# Side-chain changes in a minibinder directed at PilP

The starting design was a 65-residue minibinder, modelled with its fourth strand lying along a strand of the target, the pilus assembly protein PilP from a Paracoccaceae bacterium.

Target sequence: MTQASSGGATPPSVAGPATQSADLSRNQPVVIGIFGPANALNAMVRLPGGRTVTVAPGEKLRGRQVLAIDDHGVILAQGGRQERLSLP

Starting binder sequence: MPPVFTLDKNSTDRVRVPFIKDETTKVELEIDGEVYNLTFYAERNEVATIYFDDDGKLKVVLEDA

Structure prediction before any mutation:
């Protein structure tokens, strides 16, 4: 089978047998596009399932409010602080 | 210099932009005298179709190349 066997398992010499944190970044939304007029930018984000969505400031991305979008990425609310998702 | 396309907000025209795997593509659109900047990163080869929908909202649709 394709993914289950080896790639996600790493040198967990000190860690437990379930070592999935190494791939955690691949399970995050990825900003793949920023577009629109300068005063109303939208972001296209690839979700962990491979689906893409387009969001605007004030909309939600997987339940997290989009606080701002600029030409470098998207600012999301994170439990009373901010998280930036940047274009790669 | 990024390529520049002209798109009319009242037009049914569509702009198709090829994206190259692992590259960032920048495009400028001139729309009614205003410049829109688009920046996309492609994880695979694909084509973006860019147009205005019936509500006058800019849309970008990704398709396999």
């Amino acid at each position: 089978m394709t993914q289950a066997s080896s790639g996600g398992a790493t040198p967990p010499s000190v860690a437990g047998p379930a070592t999935q944190s190494a791939d955690l970044s691949r399970n995050q939304p990825v900003v793949i596009g920023i577009f629109g007029p300068a005063n109303a930018l939208n972001a296209m984000v690839r979700l962990p399932g491979g689906r893409t969505v387009t969001v605007a400031p004030g909309e939600k991305l997987r339940g997290r409010q989009v606080l701002a979008i600029d030409d470098h990425g998207v600012i999301l609310a994170q439990g009373g602080r901010q998280e930036r998702l940047s274009l790669p | 210099m990024p390529p520049v396309f002209t798109l009319d907000k009242n037009s049914t025209d569509r702009v198709r932009v090829p994206f190259i795997k692992d590259e960032t593509t920048k495009v400028e659109l001139e729309i009614d005298g205003e410049v829109y900047n688009l920046t996309f990163y492609a994880e695979r080869n694909e084509v973006a179709t860019i147009y205005f929908d019936d509500d006058g909202k800019l849309k970008v649709v990704l398709e396999d190349a």

Binder T39 and Y41 formed backbone hydrogen bonds with target I34 and I32, respectively. Binder L38, F40, L58, V60 and L62 covered a hydrophobic patch around target F35 and M44. At one end of the strand, binder Y36 rested on target G36 and P37; beyond the other, binder E43 formed a salt bridge with target R46.

All structures and outcomes were computed rather than measured, with each change judged from the predicted interface. Below, residues belong to the binder unless labelled as the target's.

## 1. E43K

The first variant replaced E43, the loop residue paired with target R46, with lysine. Given this change, the binder was predicted to bind more weakly, and the starting design remained the current lead. K43 found no stable partner, and Y36 and F40 lost some packing. Exchanging a salt bridge for like charges was the probable cause.

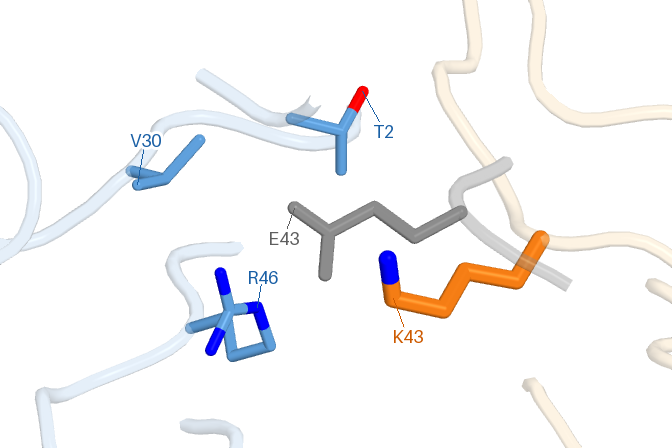
E43K near target V30 and R46, with the old side chain gray, the new one orange and target residues blue. Each close-up shows one of several predicted models, with close polar atoms joined by dashes; some don't hold up in repeat predictions, and the text doesn't count them.

## 2. Y36F and L38R

Two fourth-strand residues changed together: Y36, on target G36 and P37, and L38, on target F35. In the prediction, this variant looked like a large step backward. It could not be placed reliably on the target. A charge on the hydrophobic patch was a plausible cause, although neither change was tested alone.

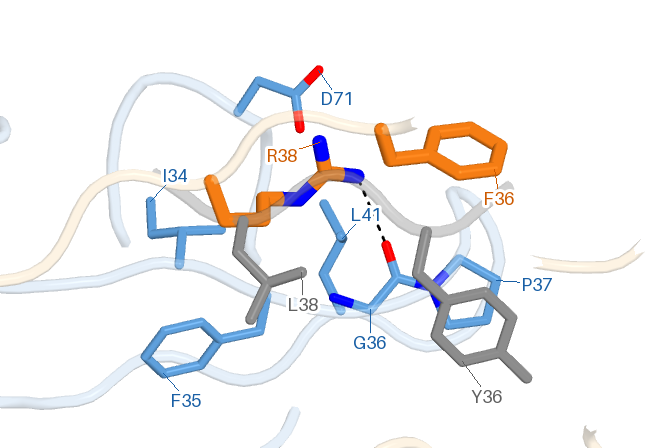
Y36F and L38R beside target I34, F35, G36 and P37.

## 3. L58R

L58, which reached target F35 from the sixth strand, became arginine. The current lead was expected to remain the better binder. No dependable arrangement of the complex emerged, perhaps because arginine is costly to bury against a nonpolar surface.

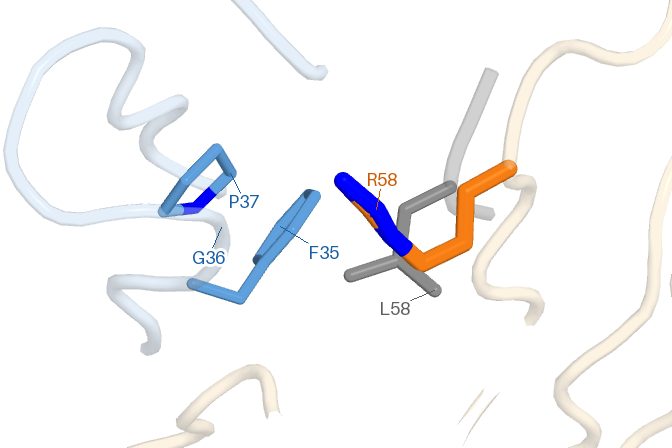
L58R with target F35, G36 and P37.

## 4. Y36W and N37P

Y36, lying on target G36 and P37, became tryptophan, while N37, which only grazed target I34, F35 and G36, became proline. The pair pushed predicted binding upward, and this variant became the current lead. W36 covered the same residues, and binder P37 gained a backbone hydrogen bond with target G36. The larger ring may have covered the surface more fully, while proline may have held its own carbonyl in position to accept the bond.

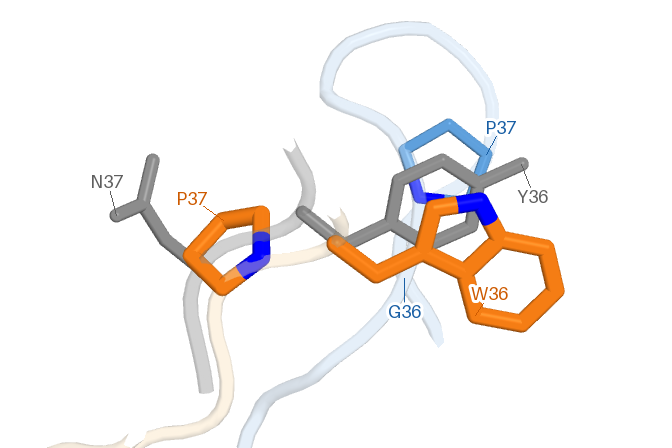
Y36W and N37P against target G36 and P37.

## 5. E34F and Y41F

Phenylalanine replaced both E34, which brushed target P37, and Y41, which bonded to the backbone of target I32 and leaned on target P88. Following these changes, the binder was predicted to bind less tightly. F41 kept both interactions, and F34 made no lasting contact. The contacts did not explain the decline.

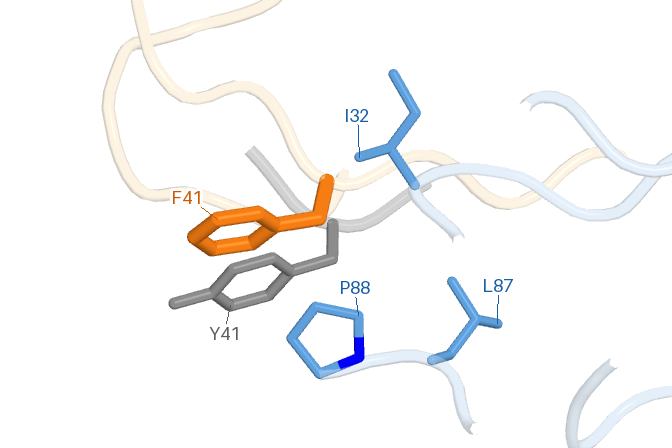
Y41F with target I32, L87 and P88.

## 6. E34R and E43R

Arginine replaced E34, at the fringe of target P37, and E43, the partner of target R46. One would expect this variant, from the modelling, to bind far more weakly than the current lead. Its placement was uncertain. Repulsion between R43 and target R46 seemed likely, but E34R may also have contributed.

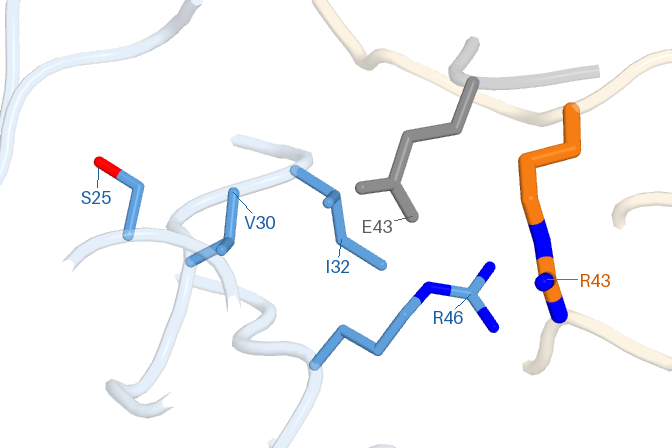
E43R among target S25, V30, I32 and R46.

## 7. E28L and W36Y

E28, a third-strand residue without a stable target contact, became leucine, and W36, on target G36 and P37, reverted to tyrosine. With these changes, the binder was predicted to bind less well than the current lead. L28 stayed uninvolved and Y36 touched the same residues, but binder P37 lost its hydrogen bond to target G36. The smaller ring was the more obvious suspect.

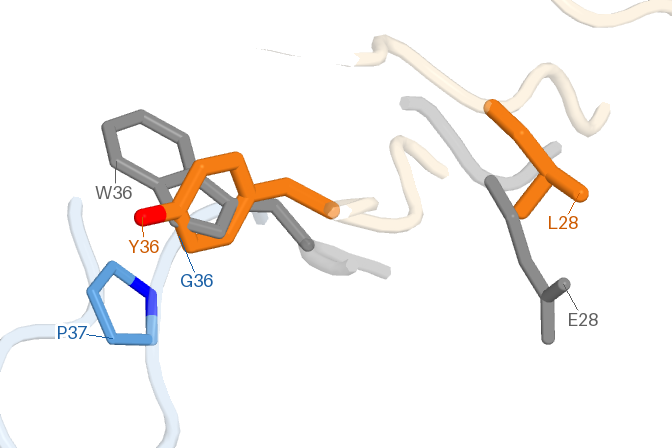
E28L and W36Y, shown with target G36 and P37.

## 8. W36Y

Here W36, over target G36 and P37, reverted to tyrosine alone. The modelled variant looked like a step backward. Tyrosine still met both residues, suggesting that the breadth of the ring mattered against glycine and proline. This comparison isolated a benefit of tryptophan.

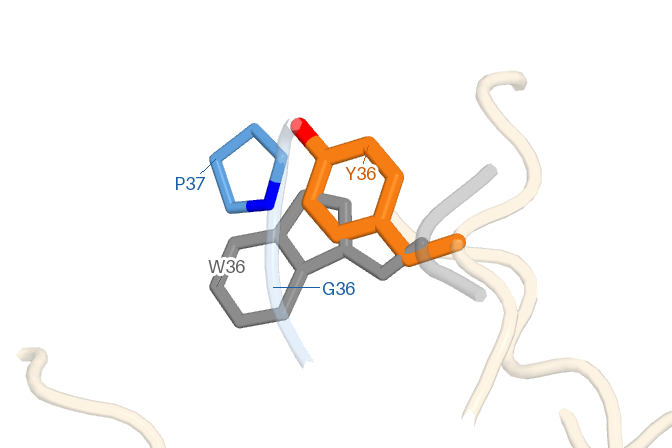
W36Y over target G36 and P37.

## 9. E43D and L58M

E43, paired with target R46, was shortened to aspartate, and L58, against target F35, became methionine. The current lead was predicted to stay the better binder. Both the salt bridge and the packing survived, so the contacts offered no explanation, and neither change could be singled out.

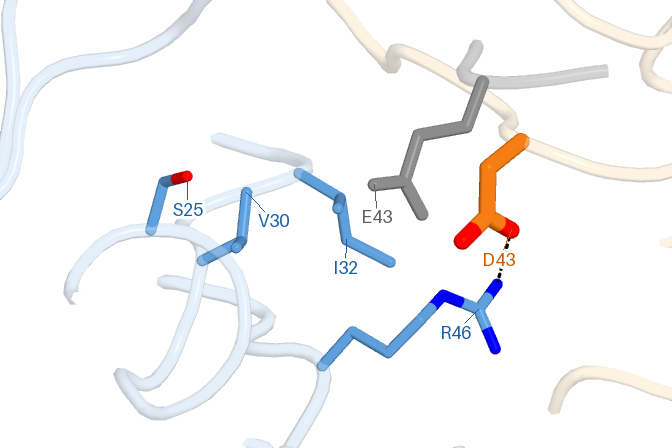
E43D near target V30, I32 and R46.

## 10. W36Y and E43M

Tyrosine again replaced W36 on target G36 and P37, while methionine replaced E43 opposite target R46. Together they drove computed binding downward. Y36 kept its neighbours, M43 only skimmed target I32 and R46, and the hydrogen bond to target G36 disappeared. The missing salt bridge probably added to the cost of the smaller ring.

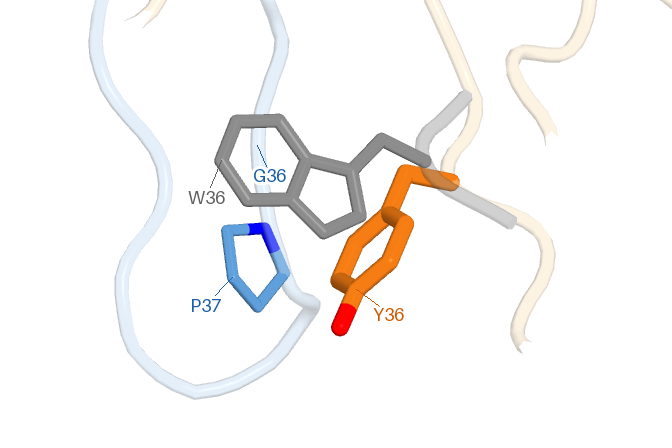
W36Y beside target G36 and P37.

## 11. E43V

Valine replaced E43, the acidic partner of target R46. After this change, the binder was expected to hold the target less tightly. V43 rested against target R46, and binder P37 lost its bond to target G36. Nonpolar contact apparently could not substitute for charge pairing.

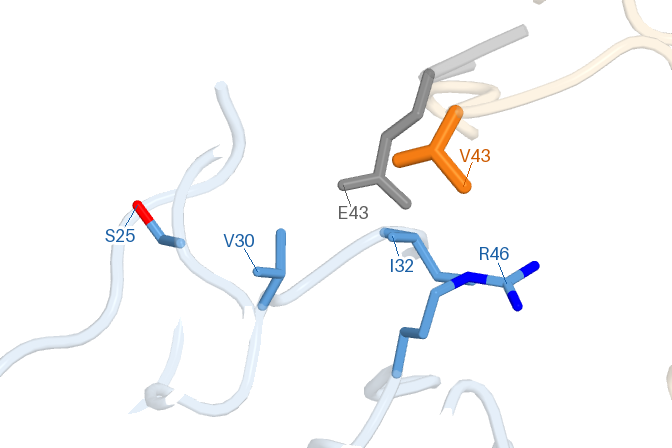
E43V with target S25, V30, I32 and R46.

## 12. F40M

F40, which in the current lead lay against target I32, G33, F35 and M44, became methionine. This variant would be expected to bind more tightly, and it became the current lead. M40 touched only target I32 and G33, but Y41 gained packing against target I32, and T24 met target L87 and hydrogen-bonded to the backbone of target P88. A slimmer, flexible side chain may have let the neighbouring parts settle closer.

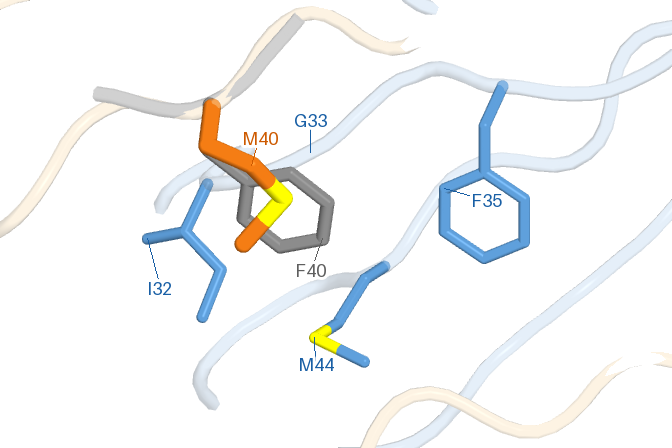
F40M among target I32, G33, F35 and M44.

## 13. P37L

Binder P37, hydrogen-bonded to target G36, became leucine. Given this change, the binder was predicted to bind far worse. L37 merely brushed target I34, F35 and G36, and both its hydrogen bond and the T24 contacts were lost. Target R46 gained a salt bridge with binder E46 but also lay near the like charge of binder R44. Losing proline's rigidity may have shifted the whole binder.

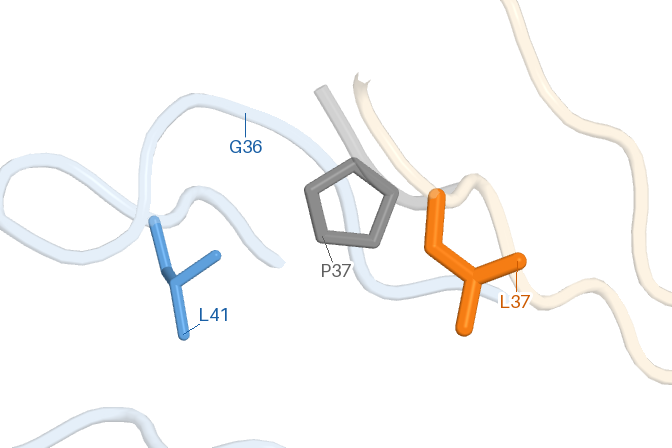
Binder P37L near target G36 and L41.

## 14. E46M

E46, on the fifth strand and without a persistent target contact in the current lead, became methionine. The computed result looked like an improvement, and the change was carried forward. M46 had no persistent contact either, leaving the gain unexplained.

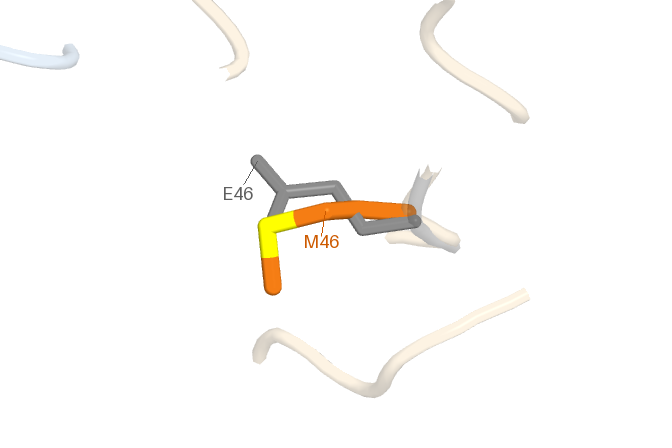
E46M, with no target residue close enough to be drawn.

## 15. D54K

D54, a loop residue with no regular target partner, became lysine. The variant was predicted roughly to match the current lead, which was retained. K54 also lacked a partner, probably explaining why the charge reversal mattered little.

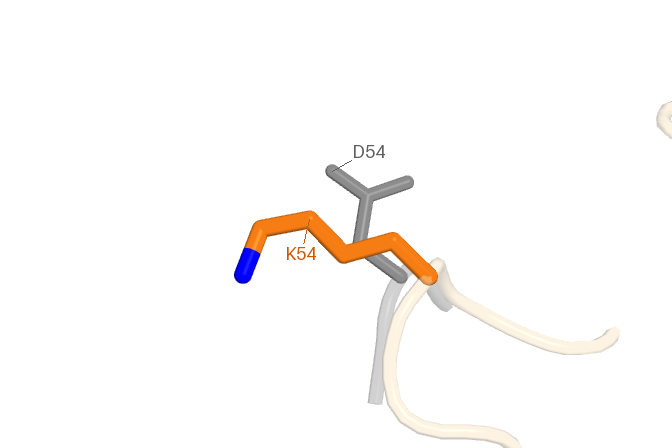
D54K, with no target residue near enough to show.

## 16. L38F

L38, against target F35, was enlarged to phenylalanine. This moved predicted binding essentially nowhere, and leucine was kept. F38 met the same target residue, suggesting that either hydrophobic side chain could serve.

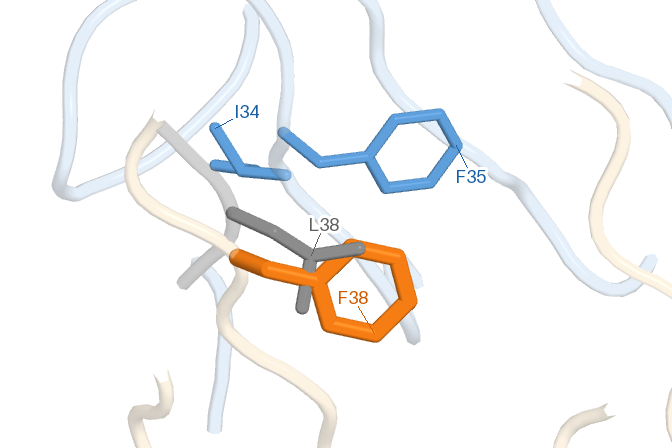
L38F beside target I34 and F35.

## 17. E43I

Isoleucine replaced E43, still paired with target R46. Following this change, the binder was expected to bind much less tightly than the current lead. I43 lay against target R46, and binder R44 came close to that arginine. Lost attraction and added repulsion probably acted together.

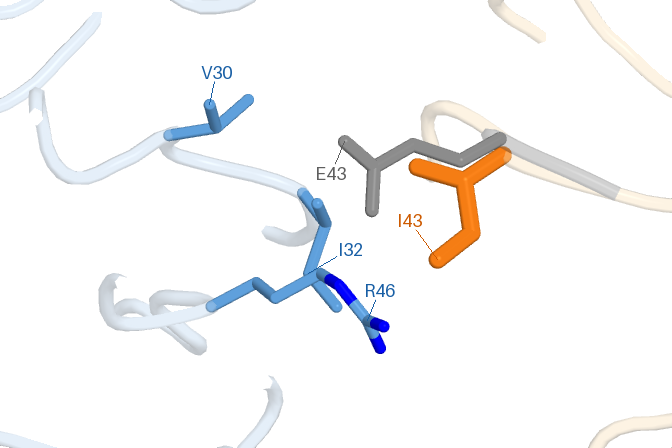
E43I with target V30, I32 and R46.

## The final design and what the predictions favor

The best design carried Y36W, N37P, F40M and E46M. It was predicted to bind far better than the starting design, and its interface was modelled with confidence.

Final binder sequence: MPPVFTLDKNSTDRVRVPFIKDETTKVELEIDGEVWPLTMYAERNMVATIYFDDDGKLKVVLEDA

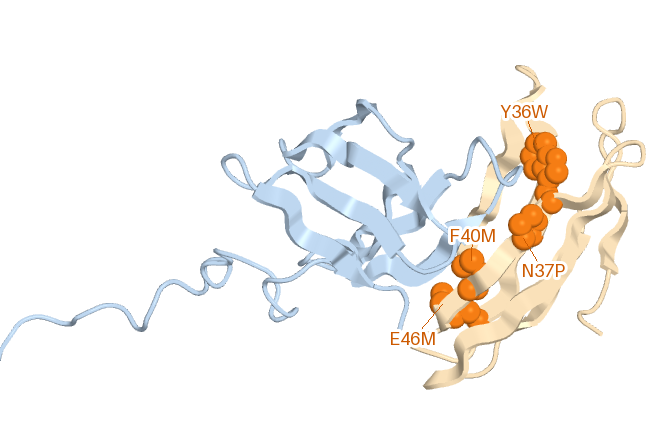
The final complex, with the target pale blue, the binder pale orange and side chains that differ from the start as orange spheres.

The predictions favor a binder strand whose positions 37, 39 and 41 form backbone hydrogen bonds with target G36, I34 and I32. Along it, they prefer broad tryptophan to tyrosine at 36, rigid proline to leucine at 37, and flexible methionine to phenylalanine at 40. Hydrophobic residues at 38, 58, 60 and 62 cover target F35 and M44, while T24, T39 and Y41 meet target L87 and P88. Methionine is favored over glutamate at 46, for no evident reason.

At 43, the predictions favor glutamate paired with target R46: every variant that replaced it fared worse, although some also carried a second change. They argue against basic or nonpolar side chains there, and against arginine facing target F35.